# Mutations in an antibody Fv against the UPF0102 protein HZ996_01660

The target was the UPF0102 protein HZ996_01660 from Flavobacteriales.

Target sequence: MTHAQEFGRWGEDKATNFLARLGYEILERNWRGAEGEIDILARHENEMVVVEVKTRAEPVDGDEYIRDAQAHRLLDAAEFWMEKRNLEAELRCDLILVIGNSENYRIKHIQDAWRGGPQEL

Starting Fv, with heavy (HC) and light (LC) chains each numbered sequentially: VH: QVQLVQSGAEVKKPGASVKVSCKASGYTFTYHRISWVRQAPGQGLEWMGWILPRRGKTSYNQKLQGRVTMTTDTSTSTAYMELRSLRSDDTAVYYCARLPSQSPDNKAYWGQGTLVTVSS VL: DIVMTQSPDSLAVSLGERATINCKSSQSLFNDVVKKNILTWYQQKPGQPPKLLIYWASTRASGVPDRFSGSGSGTDFTLTISSLQAEDVAVYYCQSSQISSITFGQGTKLEIK

Predicted starting complex, target first:
């Protein structure tokens, strides 16, 4: 396992614990389907939430959103996950930024971090 | 607030086709399935199918497979249902709807309905 | 596909009395992910689209009076109106929801006796 892989895994663990403390039910981590990979799939107050996690030593410009192509892949993967389980649900895409290191870090949770279509919400 | 506004009533002859529109507002159109449901006079509700605008993916009632096509125009947030080879028993009110799901609002949203009359 | 069967087809009940409508599905409607029975009840009055009453078998939708309640699990479900009001005259539908298909019951017409 590379140092970068260890850092990313650390960030995902922190994001998972953060969501769990907020009452999110964690359904999958690092789930891989034919359509793509989901970092965290969760349920919260009857919403299905696909969570992308970005781990950074320092803030990065452009990190506070999910690009359209990535959002489509995440939603496709989540819809496949639900389809296999005969579940019809509306989905929300969230972004979690984990910024810093093991001694000093902060978490930024951006709910509904992508809105597709012509309105660019 | 979520709104679904449908095109007006139509009168068609047997063998023709009809295309009903449903303009959506008040939510992110590409995220959510739209169902089409019809109701013949004095009869129950019949689900026709759904479309997911983001993927263009559809699921049709098997009874109607081969005669129905659902499409969307994401630039206008409009869904379409086309029913071909019309018969007199296709006379019905046609609804578009966002039916309830496991989503947090758990609400149902219905268009006002479009009467399609098929008569010779 | 799931078959949804309602009983009775029609029902006449005196004002203030209890009305009971049953719905049976050909397969269990319990979903293991959300831990709920995915069964919906609608009320429809003439010339109107259906109105949502109950979702997840037993949860009242916002603005629905307390006299409406849903119960049941698996394949057997019940809508109860505890004290019938004049405005409750309508046709009632149950609905199952699966990812590939949605099925309505045939409807139950409720009238004042």
């Amino acid at each position: 396992m590379t140092h970068a892989q260890e850092f990313g895994r650390w960030g995902e663990d922190k994001a998972t614990n953060f969501l769990a403390r907020l009452g999110y039910e964690i359904l999958e981590r690092n789930w891989r389907g034919a359509e793509g990979e989901i970092d965290i799939l969760a349920r919260h107050e009857n919403e299905m939430v696909v969570v992308e996690v970005k781990t950074r030593a320092e803030p990065v410009d452009g990190d506070e959103y999910i690009r359209d192509a990535q959002a489509h892949r995440l939603l496709d993967a989540a819809e496949f996950w639900m389809e296999k389980r005969n579940l019809e649900a509306e989905l929300r895409c969230d972004l979690i930024l984990v910024i810093g290191n093991s001694e000093n870090y902060r978490i930024k949770h951006i709910q509904d971090a992508w809105r597709g279509g012509p309105q660019e919400l | 607030q979520v709104q679904l506004v449908q095109s007006g009533a139509e009168v068609k002859k047997p063998g023709a086709s009809v295309k009903v529109s449903c303009k959506a507002s008040g939510y992110t159109f590409t995220y959510h399935r739209i169902s089409w449901v019809r109701q013949a006079p004095g009869q129950g509700l019949e689900w026709m199918g759904w479309i997911l605008p983001r993927r263009g993916k559809t699921s049709y009632n098997q009874k109607l497979q081969g005669r129905v096509t659902m499409t969307t125009d994401t630039s206008t947030s409009t869904a379409y249902m086309e029913l071909r080879s019309l018969r007199s028993d296709d006379t019905a009110v046609y609804y578009c709807a966002r039916l309830p799901s496991q989503s947090p609002d758990n609400k149902a949203y219905w268009g006002q309905g479009t009467l399609v009359t098929v008569s010779s | 596909d799931i078959v949804m069967t309602q009983s009775p087809d029609s029902l006449a009940v005196s004002l203030g009395e209890r009305a009971t409508i049953n719905c049976k599905s050909s397969q269990s409607l319990f979903n293991d992910v959300v831990k709920k029975n995915i069964l919906t009840w609608y009320q429809q009055k003439p010339g109107q689209p259906p109105k949502l009453l109950i979702y997840w078998a037993s949860t009242r939708a916002s603005g629905v009076p307390d006299r409406f309640s849903g119960s049941g699990s698996g394949t057997d479900f019940t809508l109860t109106i505890s004290s019938l009001q004049a405005e409750d005259v309508a046709v009632y539908y149950c609905q199952s929801s699966q990812i590939s298909s949605i099925t309505f019951g045939q409807g139950t017409k409720l009238e004042i006796k």

All structures and binding effects described here were computed, and none was measured experimentally.

## Round 1: HC Q102K

HC Q102, in CDR-H3, lay against target L87, E88 and A89 and hydrogen-bonded to the backbone there. After Q102K, the modelled interface was far less stable than that of the starting design, which remained the reference. No reliable pose emerged, perhaps because lysine cannot reproduce the amide's pairing with an exposed backbone.

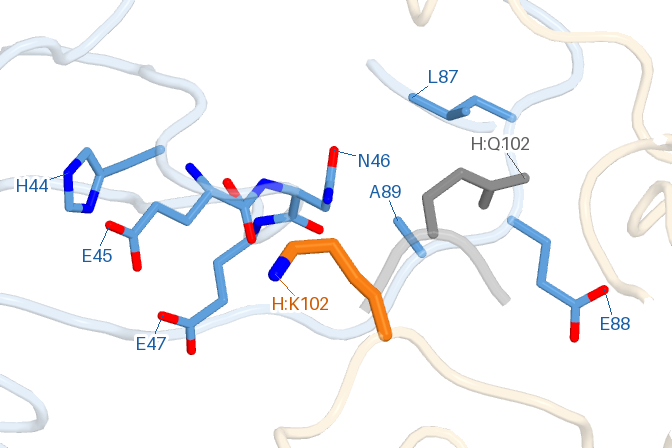
HC Q102K overlaid on the earlier pose, with the old side chain gray, the new one orange and target residues, including L87, E88 and A89, blue. The close-ups each come from a single predicted structure, whose polar contacts are dashed; the text follows the consensus of the predictions, so the two can differ.

## Round 2: HC L52I

HC L52, in CDR-H2, only grazed target E79. The prediction for L52I was a severe impairment, and the variant could not be placed confidently. So marginal a contact did not explain this, although branching nearer the backbone may have distorted the loop.

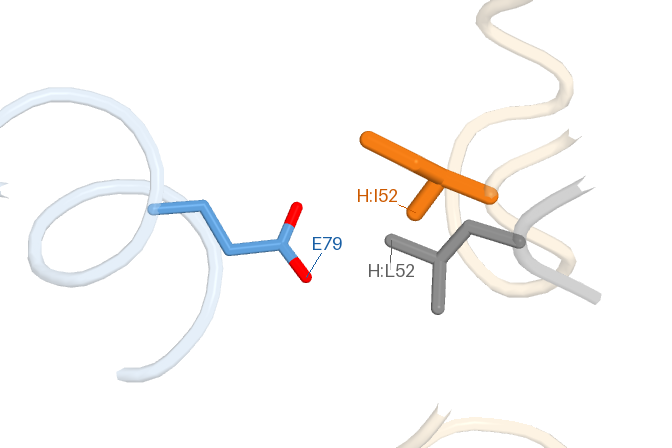
HC L52I with target E79.

## Round 3: HC R98Y

HC R98, in CDR-H3, formed a salt bridge with target E90. Relative to the reference, R98Y lowered the predicted affinity. The pose was uncertain, but a neutral ring presumably suited this acidic neighbour less well.

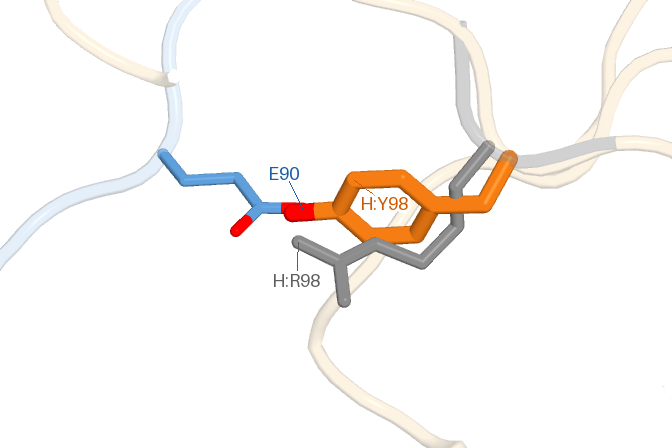
HC R98Y with target E90.

## Round 4: LC S100N

LC S100, in CDR-L3, had no persistent target contact. After S100N, the modelled interface was plausibly more stable, and this variant became the reference. Asparagine made no steady contact either, and LC Q98 lost its hydrogen bond to target N86, so the contacts left the gain unexplained.

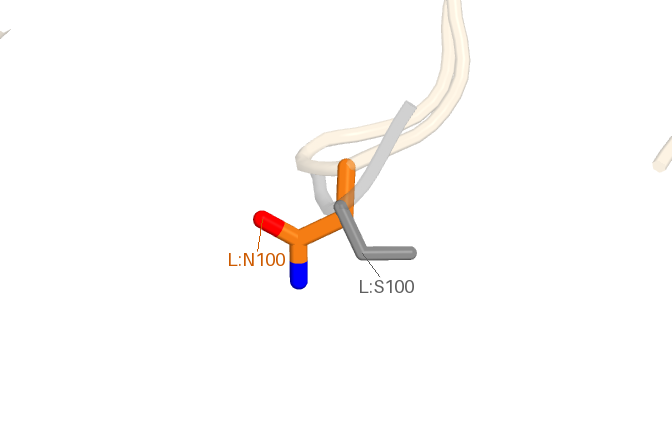
LC S100N, with no target residue near enough to be drawn.

## Round 5: HC T30I

HC T30, in CDR-H1, did not consistently touch the target. T30I was computed to be a probable wash and was not kept. Although LC Q98 regained its bond to target N86, isoleucine apparently found no surface to settle against.

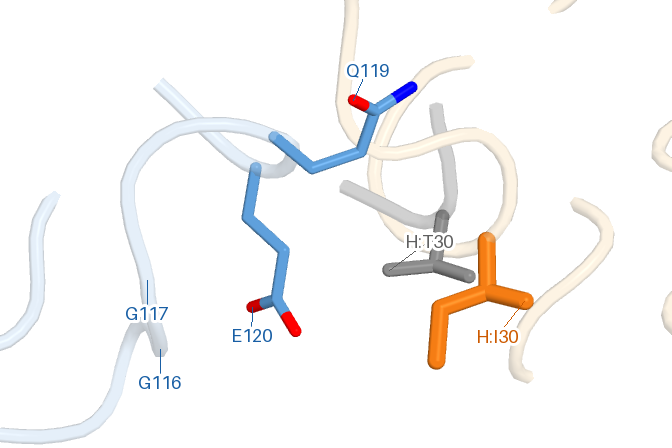
HC T30I with target G116, G117, Q119 and E120.

## Round 6: HC R33S/HC S101A/LC N31S

HC R33 and HC S101 both touched target E88, the serine also hydrogen-bonding to it, while LC N31 brushed target R85, N86 and L87. Together, the three mutations sharply lowered the predicted affinity and left no dependable pose. Removing polar partners of target E88 was a plausible cause, but no mutation was tested alone.

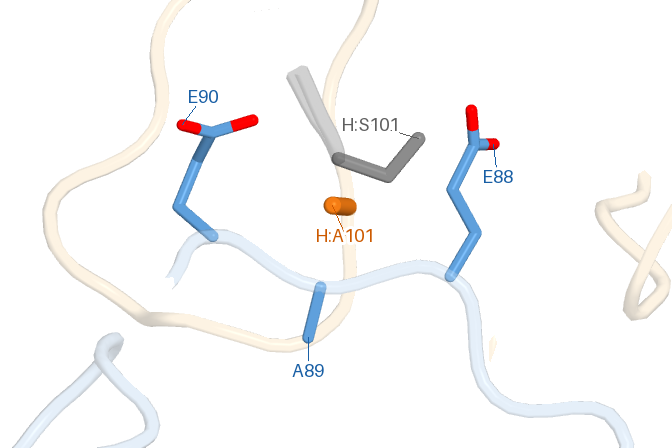
HC S101A overlaid on the earlier pose, with target E88, A89 and E90.

## Round 7: LC V34W

LC V34, in CDR-L1, rested on target R43 and L87. The interface after V34W was predicted to be much less stable. No convincing pose was found, suggesting that the indole was too bulky for the space valine had occupied.

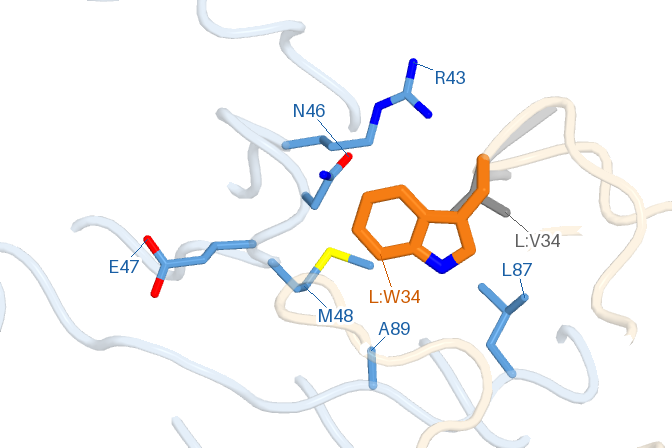
LC V34W with target residues including R43, N46 and L87.

## Round 8: LC I99M

LC I99, in CDR-L3, packed against target E83, N86, L87 and E88. I99M was modelled as a probable impairment. Methionine engaged only target N86, through packing and a backbone hydrogen bond. The flexible chain seemingly covered this patch less well than branched isoleucine, despite new bonds from HC R33 and HC S101 to target E88.

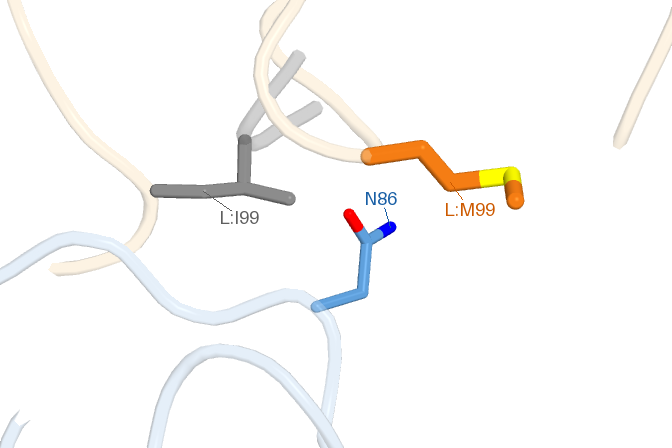
LC I99M with target N86, the earlier binder overlaid on the new pose.

## Round 9: HC P104K

HC P104, in CDR-H3, sat against target E47 and E90. P104K raised the predicted affinity and was carried forward. Lysine still touched target E47 and added a salt bridge to E45, while HC R33 and HC Q102 gained bonds to target E88. A positive charge probably complemented these glutamates better than proline could.

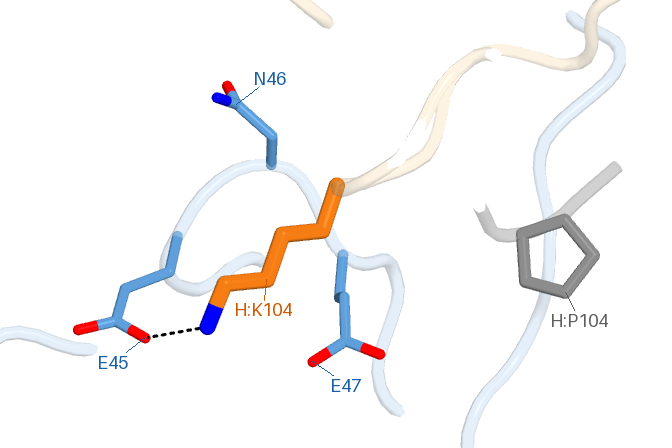
HC P104K with target E45, N46 and E47, the earlier binder overlaid on the new pose.

## Round 10: HC R54K

HC R54, in CDR-H2, lay along a target helix, touching H72 and L75 and forming salt bridges with D76 and E79. After R54K, the modelled interface was plausibly less stable. Lysine held no lasting contact, and HC R55 lost its bridge to target E35. Charge alone seemed insufficient without arginine's reach and broad guanidinium group.

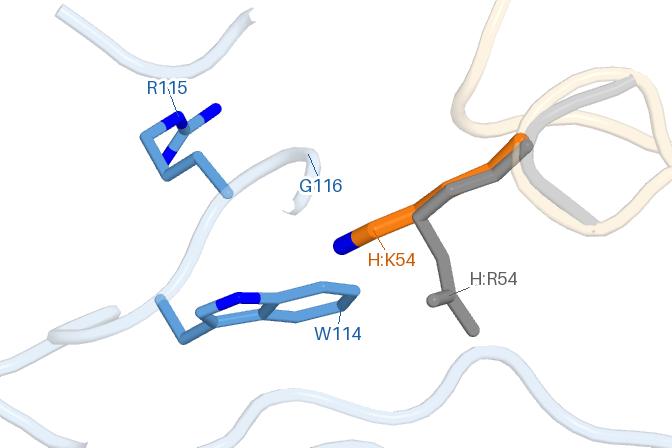
HC R54K with target W114, R115 and G116, the earlier binder overlaid on the new pose.

## Round 11: HC S103G

HC S103, in CDR-H3, leaned on target E90. S103G was a predicted improvement and joined the reference. Glycine itself scarcely met the target, but HC S101 and the HC K104 backbone gained hydrogen bonds to target E90, and LC I99 regained one to target N86. Glycine may have let the loop resettle, outweighing the loss of the HC R98 salt bridge and some HC Q102 packing.

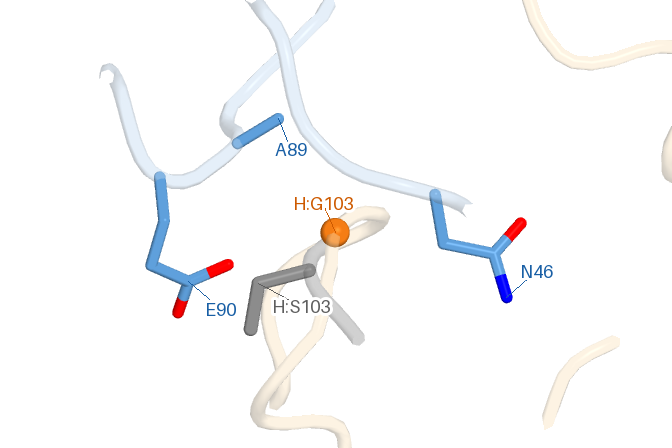
HC S103G with target N46, A89 and E90.

## Round 12: HC Y31R

HC Y31, in CDR-H1, packed against target L75 and W114. Y31R neither raised nor lowered the predicted affinity appreciably, so the reference stood. Arginine formed a salt bridge with target D112, which perhaps just offset the lost aromatic packing.

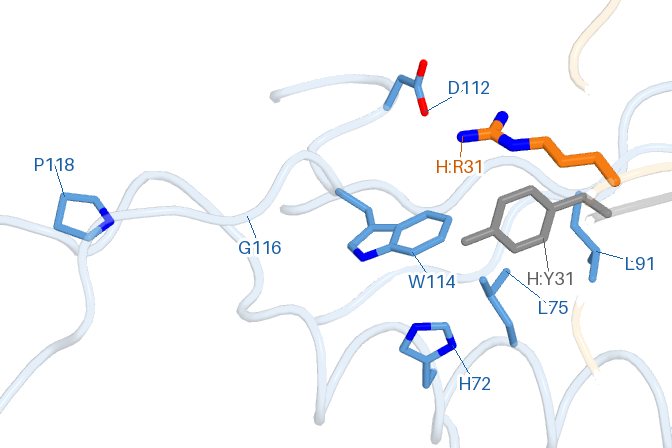
HC Y31R with target residues including L75, D112 and W114.

## Round 13: HC T28I/Y31R/H32Y

In CDR-H1, HC T28 touched target P118, HC Y31 touched target L75 and W114, and HC H32 touched target E90. With all three mutated, the modelled interface was plausibly more stable, and the variant became the reference.

HC I28 now lay on target R115, and HC Y32 on target E90. HC R31 bridged to target D112, touched E90 and hydrogen-bonded to the L91 backbone. Elsewhere, HC R54 reached target W114 and LC N100 bonded to target E83. Since Y31R alone had been neutral, the gain probably required at least one of its companions.

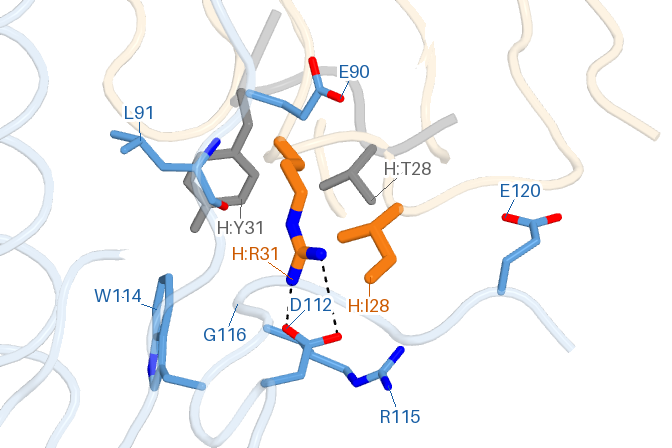
HC T28I/Y31R with target residues including E90, L91, D112 and R115.

## Round 14: HC R54N

HC R54 by now engaged target H72, L75 and W114, alongside its salt bridges to D76 and E79. R54N was computed to be a probable impairment. Asparagine kept only the contact with target W114, and HC R55 again lost target E35. The short, neutral side chain presumably could not span the helix face as arginine did.

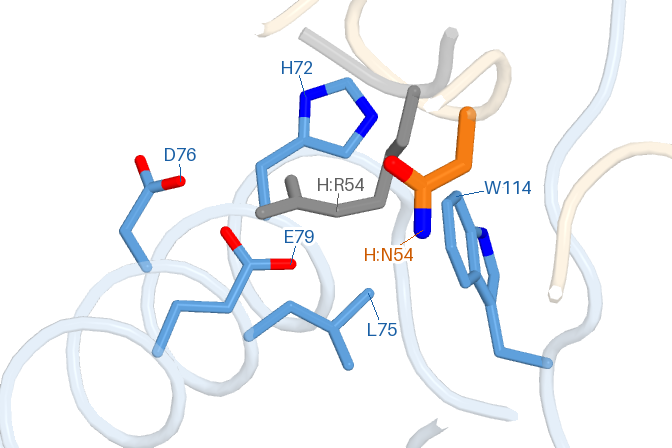
HC R54N with target H72, L75, D76, E79 and W114.

## Round 15: HC Y32S

HC Y32 rested against target E90. Y32S left the predicted affinity about level with the reference and was not retained. Serine had no stable contact, and HC R31 also lost its packing on target E90, while HC R33 replaced LC N100 as a partner of target E83. The ring therefore appeared dispensable.

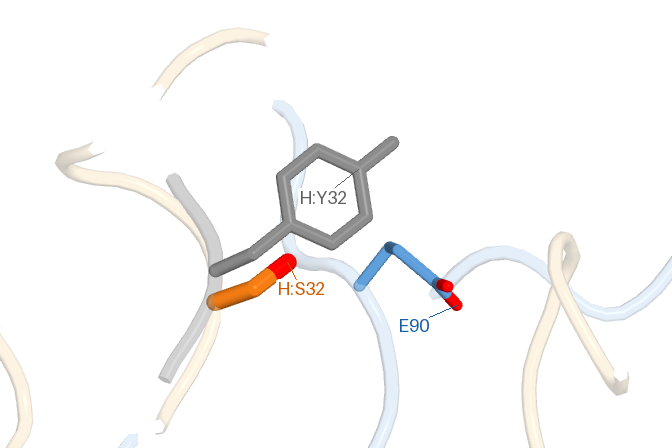
HC Y32S with target E90.

## Round 16: HC R55N/S101N/D105H

HC R55 formed salt bridges with target E35, D76 and E79, while HC S101 and the HC D105 backbone hydrogen-bonded to target E90. After the three mutations, the modelled interface was plausibly as stable as before, and the reference was unchanged.

HC N55 hydrogen-bonded to target D76 and E79. HC N101 kept a bond to target E90 and added packing on E88 and A89, whereas HC H105 only skimmed target E90. These new contacts may have balanced the lost bridges, though individual effects could not be separated.

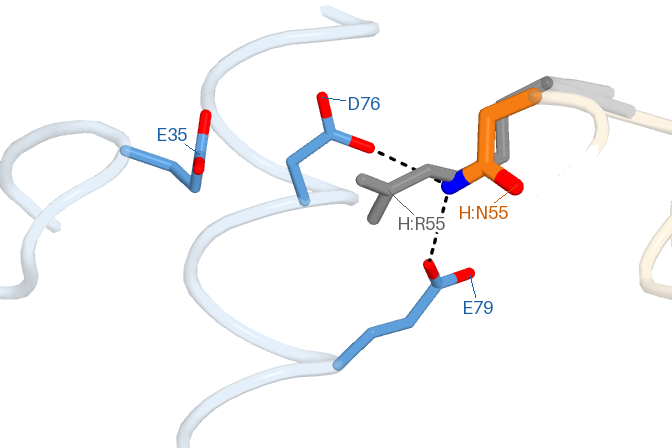
HC R55N with target E35, D76 and E79.

## The final design and what the predictions favored

The best design was that of round 13, combining HC T28I/Y31R/H32Y/S103G/P104K with LC S100N. Its predicted binding was far better than that of the starting Fv.

Final sequences: VH: QVQLVQSGAEVKKPGASVKVSCKASGYIFTRYRISWVRQAPGQGLEWMGWILPRRGKTSYNQKLQGRVTMTTDTSTSTAYMELRSLRSDDTAVYYCARLPSQGKDNKAYWGQGTLVTVSS VL: DIVMTQSPDSLAVSLGERATINCKSSQSLFNDVVKKNILTWYQQKPGQPPKLLIYWASTRASGVPDRFSGSGSGTDFTLTISSLQAEDVAVYYCQSSQINSITFGQGTKLEIK

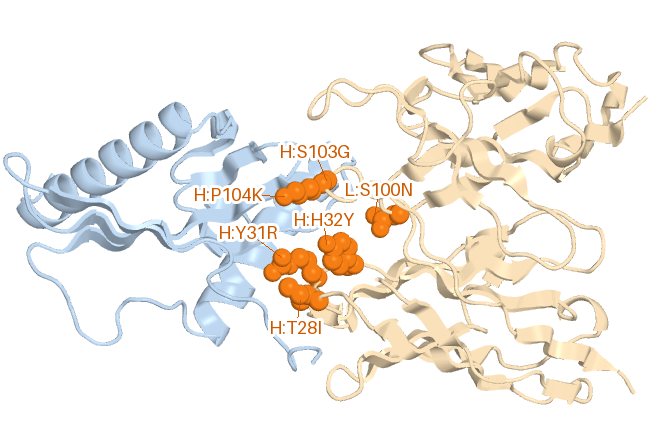
The final complex, with the target pale blue, the binder pale orange and side chains that differ from the start as orange spheres.

On this acidic surface, the predictions favored well-placed positive charges and hydrogen-bond donors. The clearest cases were arginine at HC 54, facing target D76 and E79, and lysine at HC 104, near target E45 and E47. Along the target loop from L87 to E90, they favored glutamine at HC 102 and glycine at HC 103, with HC R33 and a polar residue at HC 101 as likely supports. Arginine at HC 31, facing target D112, accompanied a gain only when combined with neighbouring mutations.

In the light chain, the predictions favored compact, branched hydrophobic residues at LC 34 and LC 99, and asparagine at LC 100 for less evident reasons. HC 30 and HC 32 tolerated the replacements tried. The changes to avoid were added bulk at LC 34, methionine at LC 99, isoleucine at HC 52, tyrosine at HC 98, and trimming HC 33, HC 101 and LC 31 together. Positive charge was not enough by itself: lysine improved predicted binding at HC 104 but weakened it at HC 54 and HC 102.